The target was a SpoIIE family protein phosphatase from a Gemmatimonadota bacterium, possibly a single domain of the full protein. The site comprised an N-terminal strand, its flanking loops and a neighbouring helical surface. All structures and effects described here were computed, and none rests on a binding measurement.

Target sequence: MSPGDRLIFCSDGIVEATDTTDDLFGFERTATAILDGCRQNLSAADLIEHLFARLKGFTGDVSQGDDQTVVVVNVEP

Starting binder, a 122-residue nanobody: QVQLQESGGGLVQAGGSLRLSCAASGTSFELIWAGWYRQAPGKEREFVATISRNGSTDYADSVKGRFTISRDNAKNTVYLQMNSLKPEDTAVYYCAVIILQRGPHPLLLLYWGQGTQVTVSS

Backbone model:
Amino acid sequence: MSPGDRLIFCSDGIVEATDTTDDLFGFERTATAILDGCRQNLSAADLIEHLFARLKGFTGDVSQGDDQTVVVVNVEP
Amino acid sequence: QVQLQESGGGLVQAGGSLRLSCAASGTSFELIWAGWYRQAPGKEREFVATISRNGSTDYADSVKGRFTISRDNAKNTVYLQMNSLKPEDTAVYYCAVIILQRGPHPLLLLYWGQGTQVTVSS
Repeated sequence: MSPGDRLIFCSDGIVEATDTTDDLFGFERTATAILDGCRQNLSAADLIEHLFARLKGFTGDVSQGDDQTVVVVNVEP
Repeated sequence: QVQLQESGGGLVQAGGSLRLSCAASGTSFELIWAGWYRQAPGKEREFVATISRNGSTDYADSVKGRFTISRDNAKNTVYLQMNSLKPEDTAVYYCAVIILQRGPHPLLLLYWGQGTQVTVSS
């Protein structure tokens, strides 16, 4: 890792989140959300909110089985 | 741990071509999504191109028709073919990848490369 890099850790509970039809959110939707946030140069906090907003829109009110955790780490000099 | 090695940058005349490579190496991972971003001095990092797991691509309007992103899954390598280069393409180019790191709790990780300089002279 280089100084100034950003690491984004997503637990598998995000990728495995389900909607009302048992479709998974999946790696593609997760990757798209992360990259879209990076395109917008979102802060760490805003990137986390962006990802969870997309996830909430996908899952609606469906209860999820696993923890859904995102950690964003900025690599400082 | 996954490491990224970028290569292929350099100095080129306007109208010329370069091919950037970004090789991901490490253990117990799968390359899910990849892209190229660039940053000119004094500017914010901007999107150039992405390629998904299934090969779907997307490009910034400024590079459409001139740049082509591709991937070789056997080598875990992403390429950016840059044709018809212009002085405004001068920037440090960064590979970005999203990988699935396998283990007891698989994780998605976003890694940035260290950057490779592309300089296009008039």

Numbering is sequential along each chain, with no antibody scheme applied. Replaced residues belong to the binder and their contact partners to the target. Each design was compared with the parent sequence, the best obtained up to that point.

## Design 1: position 33

Tryptophan 33 in CDR1 was changed to asparagine. Its original contacts were unknown, since the starting binder could not be placed reliably. The replacement was predicted to boost affinity. Asn33 packed against Ala31 and Leu35 and hydrogen-bonded to Thr32, suggesting that a small polar residue suited this helical surface. It was retained.

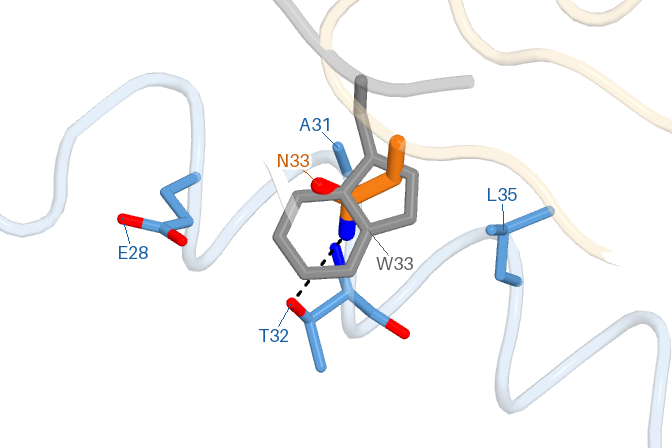
Tryptophan 33 (gray) to asparagine (orange), with target Glu28, Ala31, Thr32 and Leu35 (blue). Each close-up shows one of several predicted models, with close polar atoms joined by dashes; the text goes by what most predictions agree on, which may be fewer bonds.

## Design 2: position 98

Isoleucine 98 in CDR3, which packed against Ala31, Ile34 and Leu35, became tyrosine. Predicted binding strongly favored the parent sequence, which was kept. No reliable complex emerged, perhaps because the ring was too large for this hydrophobic patch.

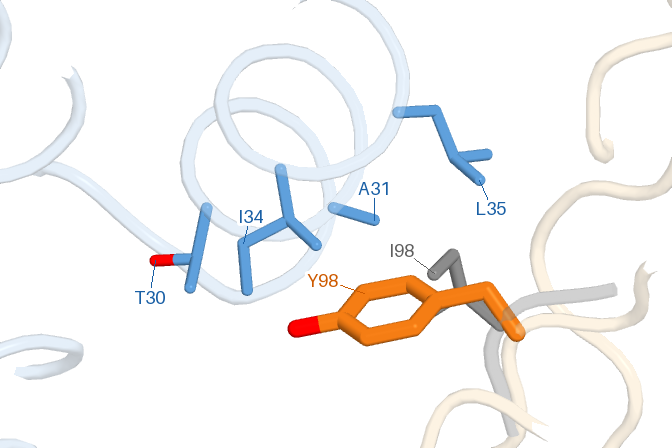
Isoleucine 98 to tyrosine, with target Ala31, Ile34 and Leu35.

## Design 3: position 54

Asparagine 54 in CDR2, which only grazed Glu28, became serine. The variant's modelled affinity was higher. Ser54 hydrogen-bonded to Glu28, and binder Ser52 now packed against it, although binder Asn33 left Leu35. The short hydroxyl side chain probably met the carboxylate more readily. Serine was carried forward.

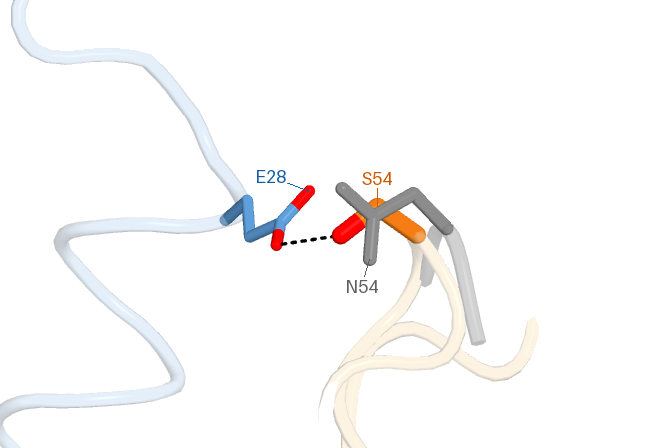
Asparagine 54 to serine, with target Glu28.

## Design 4: position 107

Leucine 107 in CDR3, resting on Leu7 and Phe9, became isoleucine. Predicted recognition of the target was essentially intact. Ile107 touched only Phe9, and binder Leu110 lost Cys38, so these particular losses appeared tolerable. The parent sequence was kept.

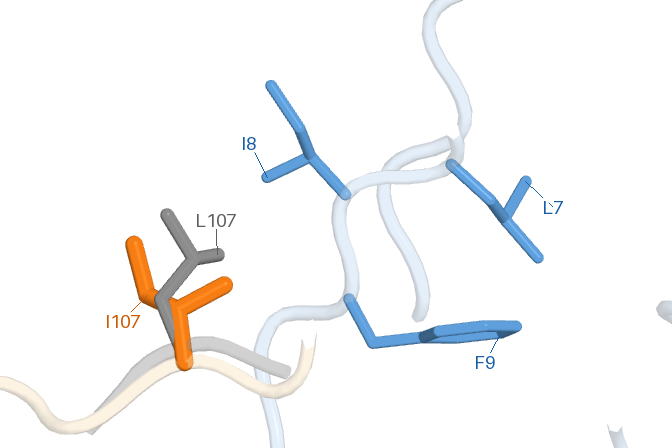
Leucine 107 to isoleucine, with target Leu7, Ile8 and Phe9.

## Design 5: position 108

Leucine 108 in CDR3 was changed to isoleucine. The leucine had formed a backbone hydrogen bond with Ile8 and packed against Phe27 and Thr30. The model indicated a looser binder, and leucine stayed. Ile108 kept the packing but lost the backbone bond, and binder Arg45 lost its bond to Asn41. Branching beside the backbone may have fitted poorly.

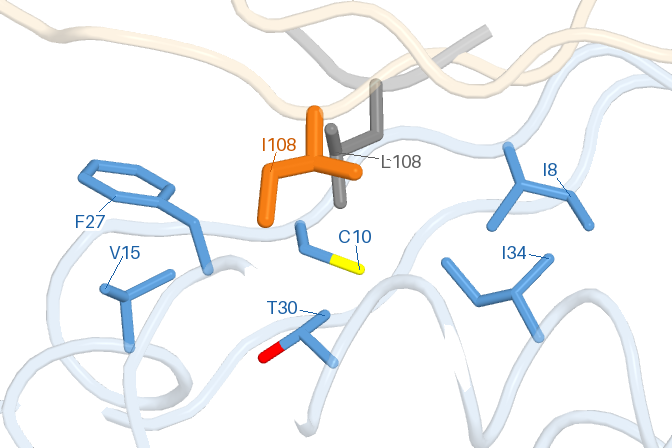
Leucine 108 to isoleucine, with target Ile8, Phe27 and Thr30.

## Design 6: position 110

Leucine 110 in CDR3, which paired with the Arg6 backbone and packed against Arg6 and Cys38, became glycine. This was predicted to reduce affinity sharply and was discarded. The binder could no longer be placed with confidence, probably because glycine removed the packing and made the pairing segment more flexible.

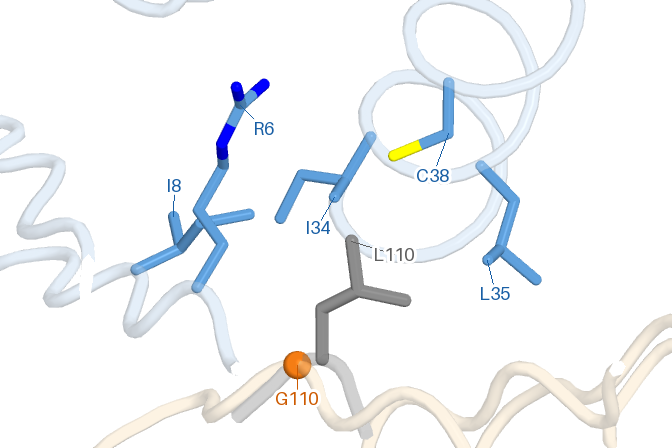
Leucine 110 to glycine, with target Arg6, Ile34 and Cys38.

## Design 7: positions 52, 53 and 96

Serine 52 became threonine, arginine 53 glutamine, and alanine 96 valine. In CDR2, Ser52 and Arg53 had packed against Glu28, with Ser52 also hydrogen-bonding to it; Ala96 in CDR3 had scarcely reached Leu35. The computed advantage went to the variant, and all three were retained.

The Glu28 contacts persisted, and Val96 packed against Leu35, plausibly filling a gap. Binder Tyr37 moved its hydrogen bond from the backbone of Leu35 to that of Arg39, and binder Leu108 gained Ile34, while contacts with Asn41 and Cys38 were lost. This design alone could not apportion the gain.

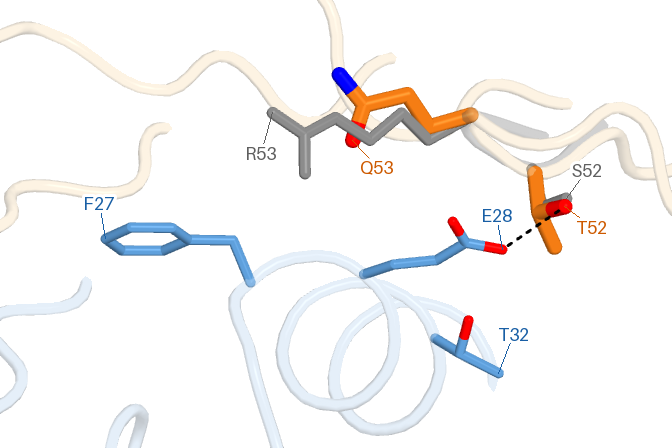
Serine 52 to threonine and arginine 53 to glutamine, with target Phe27, Glu28 and Thr32.

## Design 8: position 108

Leucine 108, now packing against Thr30 and Ile34 while bonded to the Ile8 backbone, was again changed to isoleucine. Modelled affinity was lower, and leucine stayed. Ile108 kept the backbone bond this time, so its loss could not explain both results. Packing shifted from Ile34 to Ile8 and Phe27, and binder Leu110 displaced Trp112 at Cys38. Side-chain shape was the likelier cause.

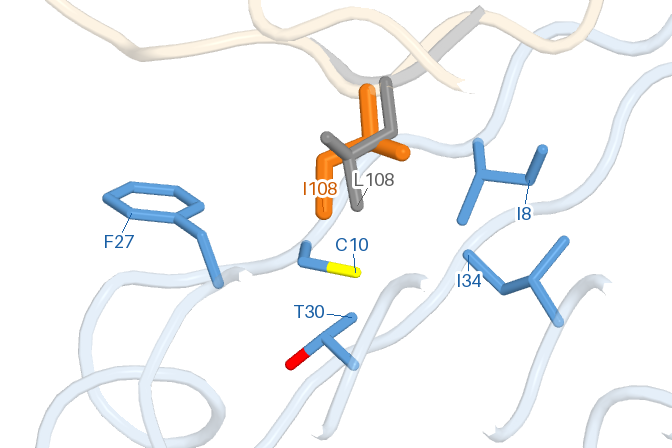
Leucine 108 to isoleucine, with target Ile8, Phe27, Thr30 and Ile34.

## Design 9: positions 98 and 106

Isoleucine 98 became valine, and proline 106 in CDR3 became asparagine. Ile98 had packed against Ala31, Ile34 and Leu35, and Pro106 against Phe27. Predicted recognition was better, and both were carried forward.

Val98 kept the same partners. Asn106 still touched Phe27, packed against Cys10, bonded to the Cys10 backbone through both its backbone and side chain, and hydrogen-bonded to Asp12. Unlike proline, asparagine has a backbone NH and may have extended the strand pairing, although neither replacement was tested alone.

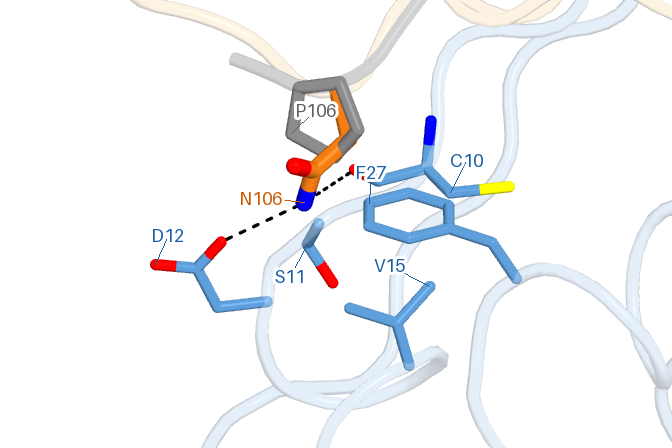
Proline 106 to asparagine, with target Cys10, Asp12 and Phe27.

## Design 10: position 96

Valine 96, packed against Leu35, was returned to alanine. The variant was expected to bind more loosely, so valine stayed. Ala96 hardly reached Leu35, binder Tyr37 reverted to the Leu35 backbone, and binder Asn106 lost its bonds to Cys10. Valine's extra bulk apparently helped seat the wider interface.

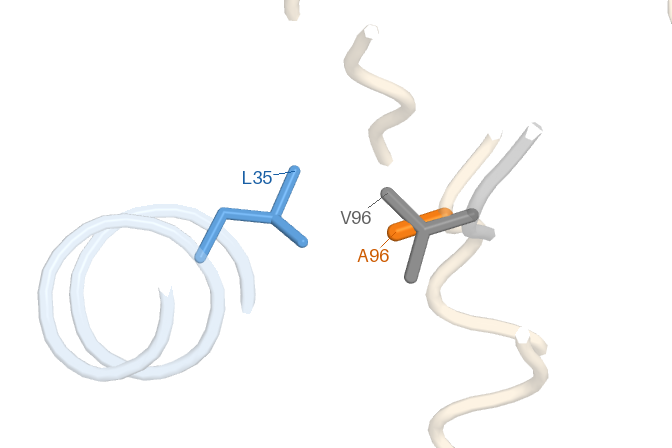
Valine 96 to alanine, with target Leu35.

## Design 11: position 110

Leucine 110, paired with the Arg6 backbone and packed against Ile34 and Cys38, became tryptophan. A large fall in affinity was predicted, and the design was dropped. Trp110 kept these contacts and added packing on Arg6 and Leu47, but binder Asn106 detached from Cys10. The bulky indole may have displaced the rest of the loop.

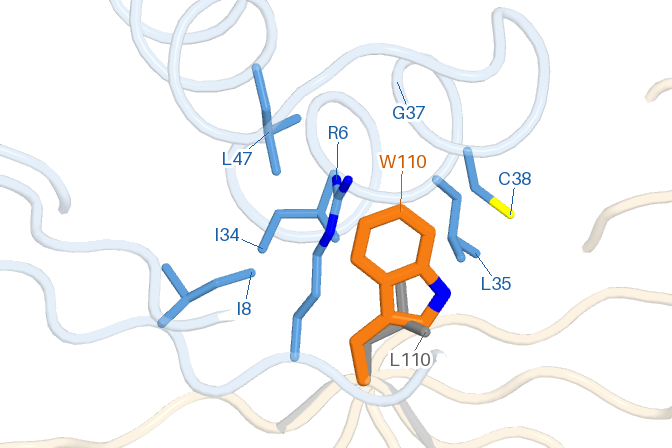
Leucine 110 to tryptophan, with target Arg6, Ile34, Cys38 and Leu47.

## Design 12: position 111

Tyrosine 111 in CDR3, which touched Met1, became methionine. Computed binding favored the variant, which became the parent sequence. Met111 packed against Met1 and Asp5, and binder Leu109 also reached Met1. A flexible, uncharged chain probably fitted the target's N-terminus better than a ring.

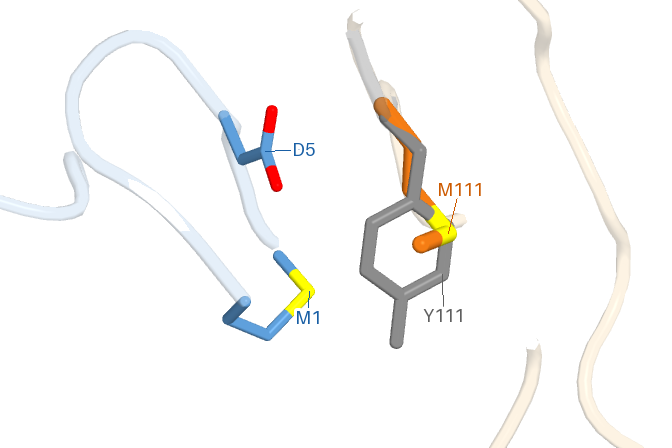
Tyrosine 111 to methionine, with target Met1 and Asp5.

## Design 13: position 108

Leucine 108, bonded to the Ile8 backbone and packed against Phe27, Thr30 and Ile34, became arginine. Modelled affinity was far lower, and leucine stayed. Arg108 exchanged Phe27 for Cys10, while binder Asn106 stopped packing against either. A long, charged side chain was probably costly in this largely nonpolar pocket.

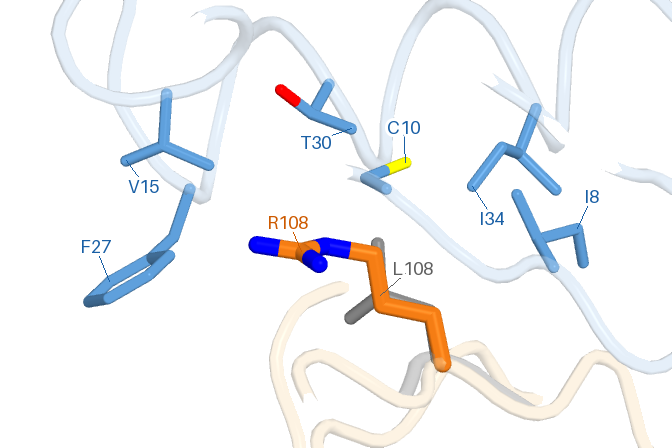
Leucine 108 to arginine, with target Cys10, Phe27, Thr30 and Ile34.

## Design 14: positions 54, 106 and 108

Serine 54 became valine, asparagine 106 histidine, and leucine 108 methionine. Ser54 had bonded to Glu28, Asn106 to Cys10 and Asp12, and Leu108 had lain against Phe27, Thr30 and Ile34. Predicted recognition was poorer, and none was kept.

Val54 and His106 lacked the side-chain hydrogen bonds to Glu28 and the Cys10 backbone, respectively, while Met108 added Ala31. The polar losses may have outweighed the extra packing, but the effects were not separated.

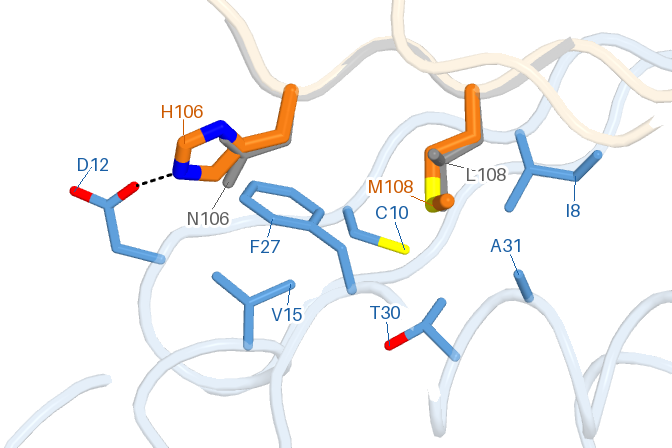
Asparagine 106 to histidine and leucine 108 to methionine, with target Cys10, Asp12, Phe27 and Ala31.

## Design 15: positions 107 and 111

Leucine 107, lying on Leu7 and Phe9, became tryptophan, and methionine 111, lying on Met1 and Asp5, became arginine. The pair was predicted to make a looser binder and was discarded. Trp107 added Ile8 and Arg111 formed a salt bridge with Asp5, yet binder Asn106 lost Cys10. Either replacement could have disturbed the strand pairing.

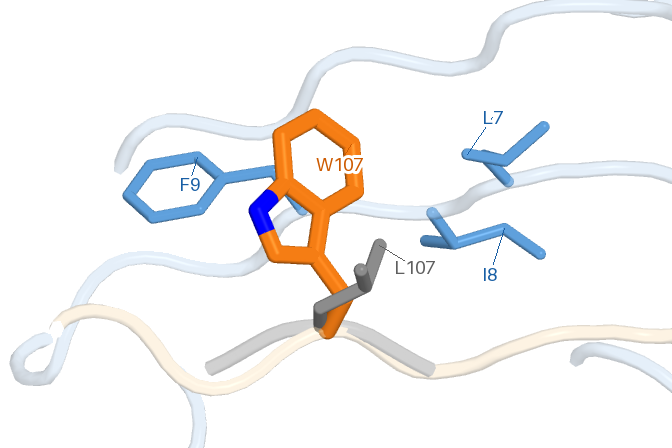
Leucine 107 to tryptophan, with target Leu7, Ile8 and Phe9.

## Design 16: position 111

Methionine 111, in contact with Met1 and Asp5, became phenylalanine. This was computed to reduce affinity, so methionine stayed. Phe111 kept both partners, but binder Leu109 lost Met1 and binder Leu110 lost Cys38. As with tyrosine, a rigid ring seemed to hinder neighbouring packing.

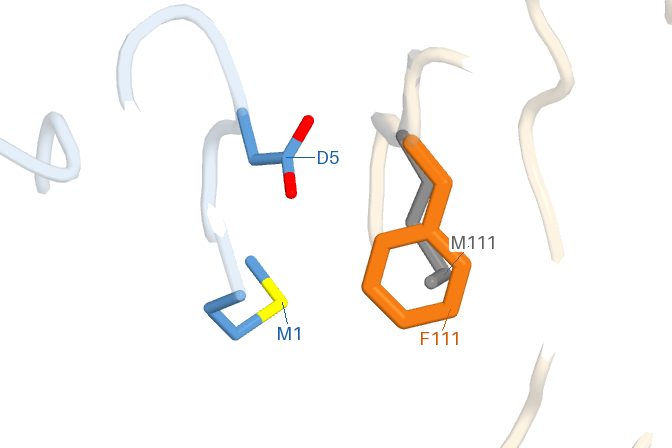
Methionine 111 to phenylalanine, with target Met1 and Asp5.

## Design 17: positions 106 and 111

Asparagine 106 was returned to proline and methionine 111 to tyrosine. Asn106 had engaged Cys10, Asp12 and Phe27, and Met111 had touched Met1 and Asp5. The parent sequence held a large predicted advantage and was kept. Pro106 retained only Phe27 and Tyr111 only Met1, so weakening both ends of the paired segment was the likely cause.

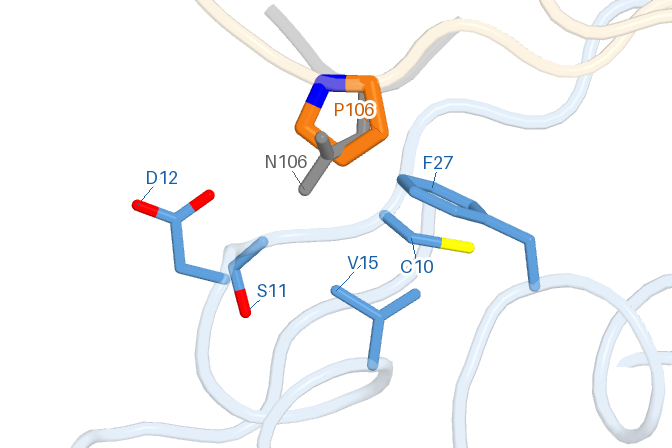
Asparagine 106 to proline, with target Cys10, Asp12 and Phe27.

## Design 18: positions 53, 100 and 108

Glutamine 53 became tyrosine, leucine 100 in CDR3 phenylalanine, and leucine 108 valine. They had packed, respectively, against Glu28, against Phe27, and against Phe27, Thr30 and Ile34. Modelled affinity was lower, and none was retained.

Tyr53 only brushed Glu28, Phe100 kept Phe27, and Val108 packed against Ile34 alone. Binder Asn106 also loosened from Cys10. Valine may have underfilled the pocket, although its effect was not isolated.

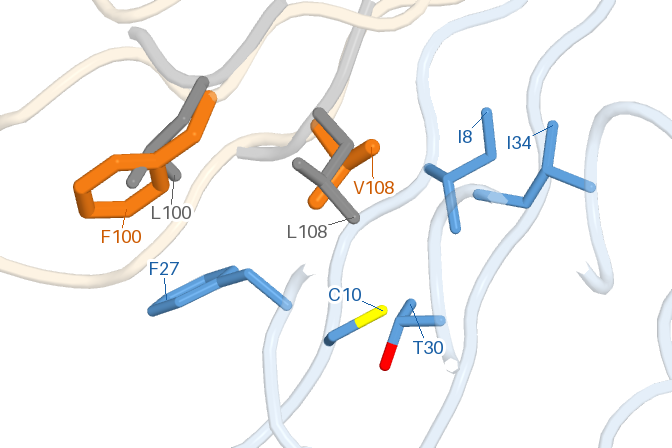
Leucine 108 to valine and leucine 100 to phenylalanine, with target Phe27, Thr30 and Ile34.

## Design 19: position 33

Asparagine 33, which packed against Ala31 and bonded to Thr32, was returned to tryptophan. Predicted recognition was much poorer, and asparagine stayed. Trp33 touched only Leu35, binder Thr52 lost Glu28, and binder Tyr37 lost its bond to Arg39. The indole probably held the binder away from the helix.

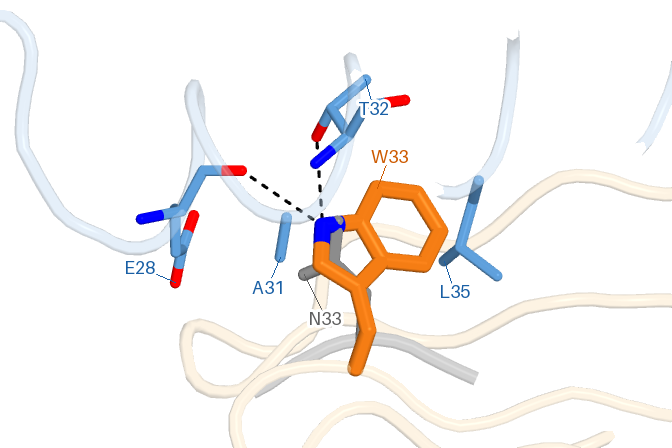
Asparagine 33 to tryptophan, with target Glu28, Ala31, Thr32 and Leu35.

## Final design and target preferences

Design 12 was the best overall, with a confidently modelled interface and far better predicted binding than the start. It carried Asn33, Thr52, Gln53, Ser54, Val96, Val98, Asn106 and Met111.

Final sequence: QVQLQESGGGLVQAGGSLRLSCAASGTSFELINAGWYRQAPGKEREFVATITQSGSTDYADSVKGRFTISRDNAKNTVYLQMNSLKPEDTAVYYCVVVILQRGPHNLLLLMWGQGTQVTVSS

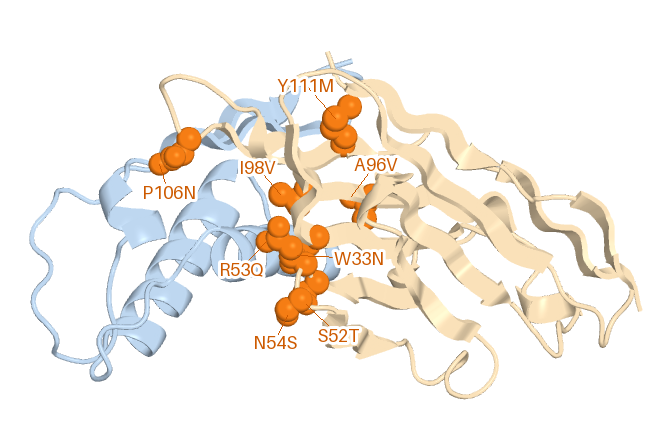
The final complex, with the target pale blue, the binder pale orange and side chains differing from the start as orange spheres.

The predictions favored a CDR3 that paired with the target strand, with binder Asn106, Leu108 and Leu110 bonding to the backbones of Cys10, Ile8 and Arg6. Leucine was preferred at 108 and 110 and flexible methionine at 111, while 107 tolerated leucine or isoleucine. On the target helix, they favored compact aliphatic residues at binder positions 96 and 98 against Ala31, Ile34 and Leu35, asparagine at 33 beside Thr32, and small hydroxyl residues at 52 and 54 for Glu28. Binder Tyr37, Phe47 and Asp58 engaged target Arg39 but were never varied.

The predictions disfavored aromatic residues at binder positions 33, 98, 110 and 111, glycine at 110, alanine at 96, charge or β-branching at 108, and probably proline at 106. Added local contacts did not pay off in designs that also broke the pairing with target Cys10.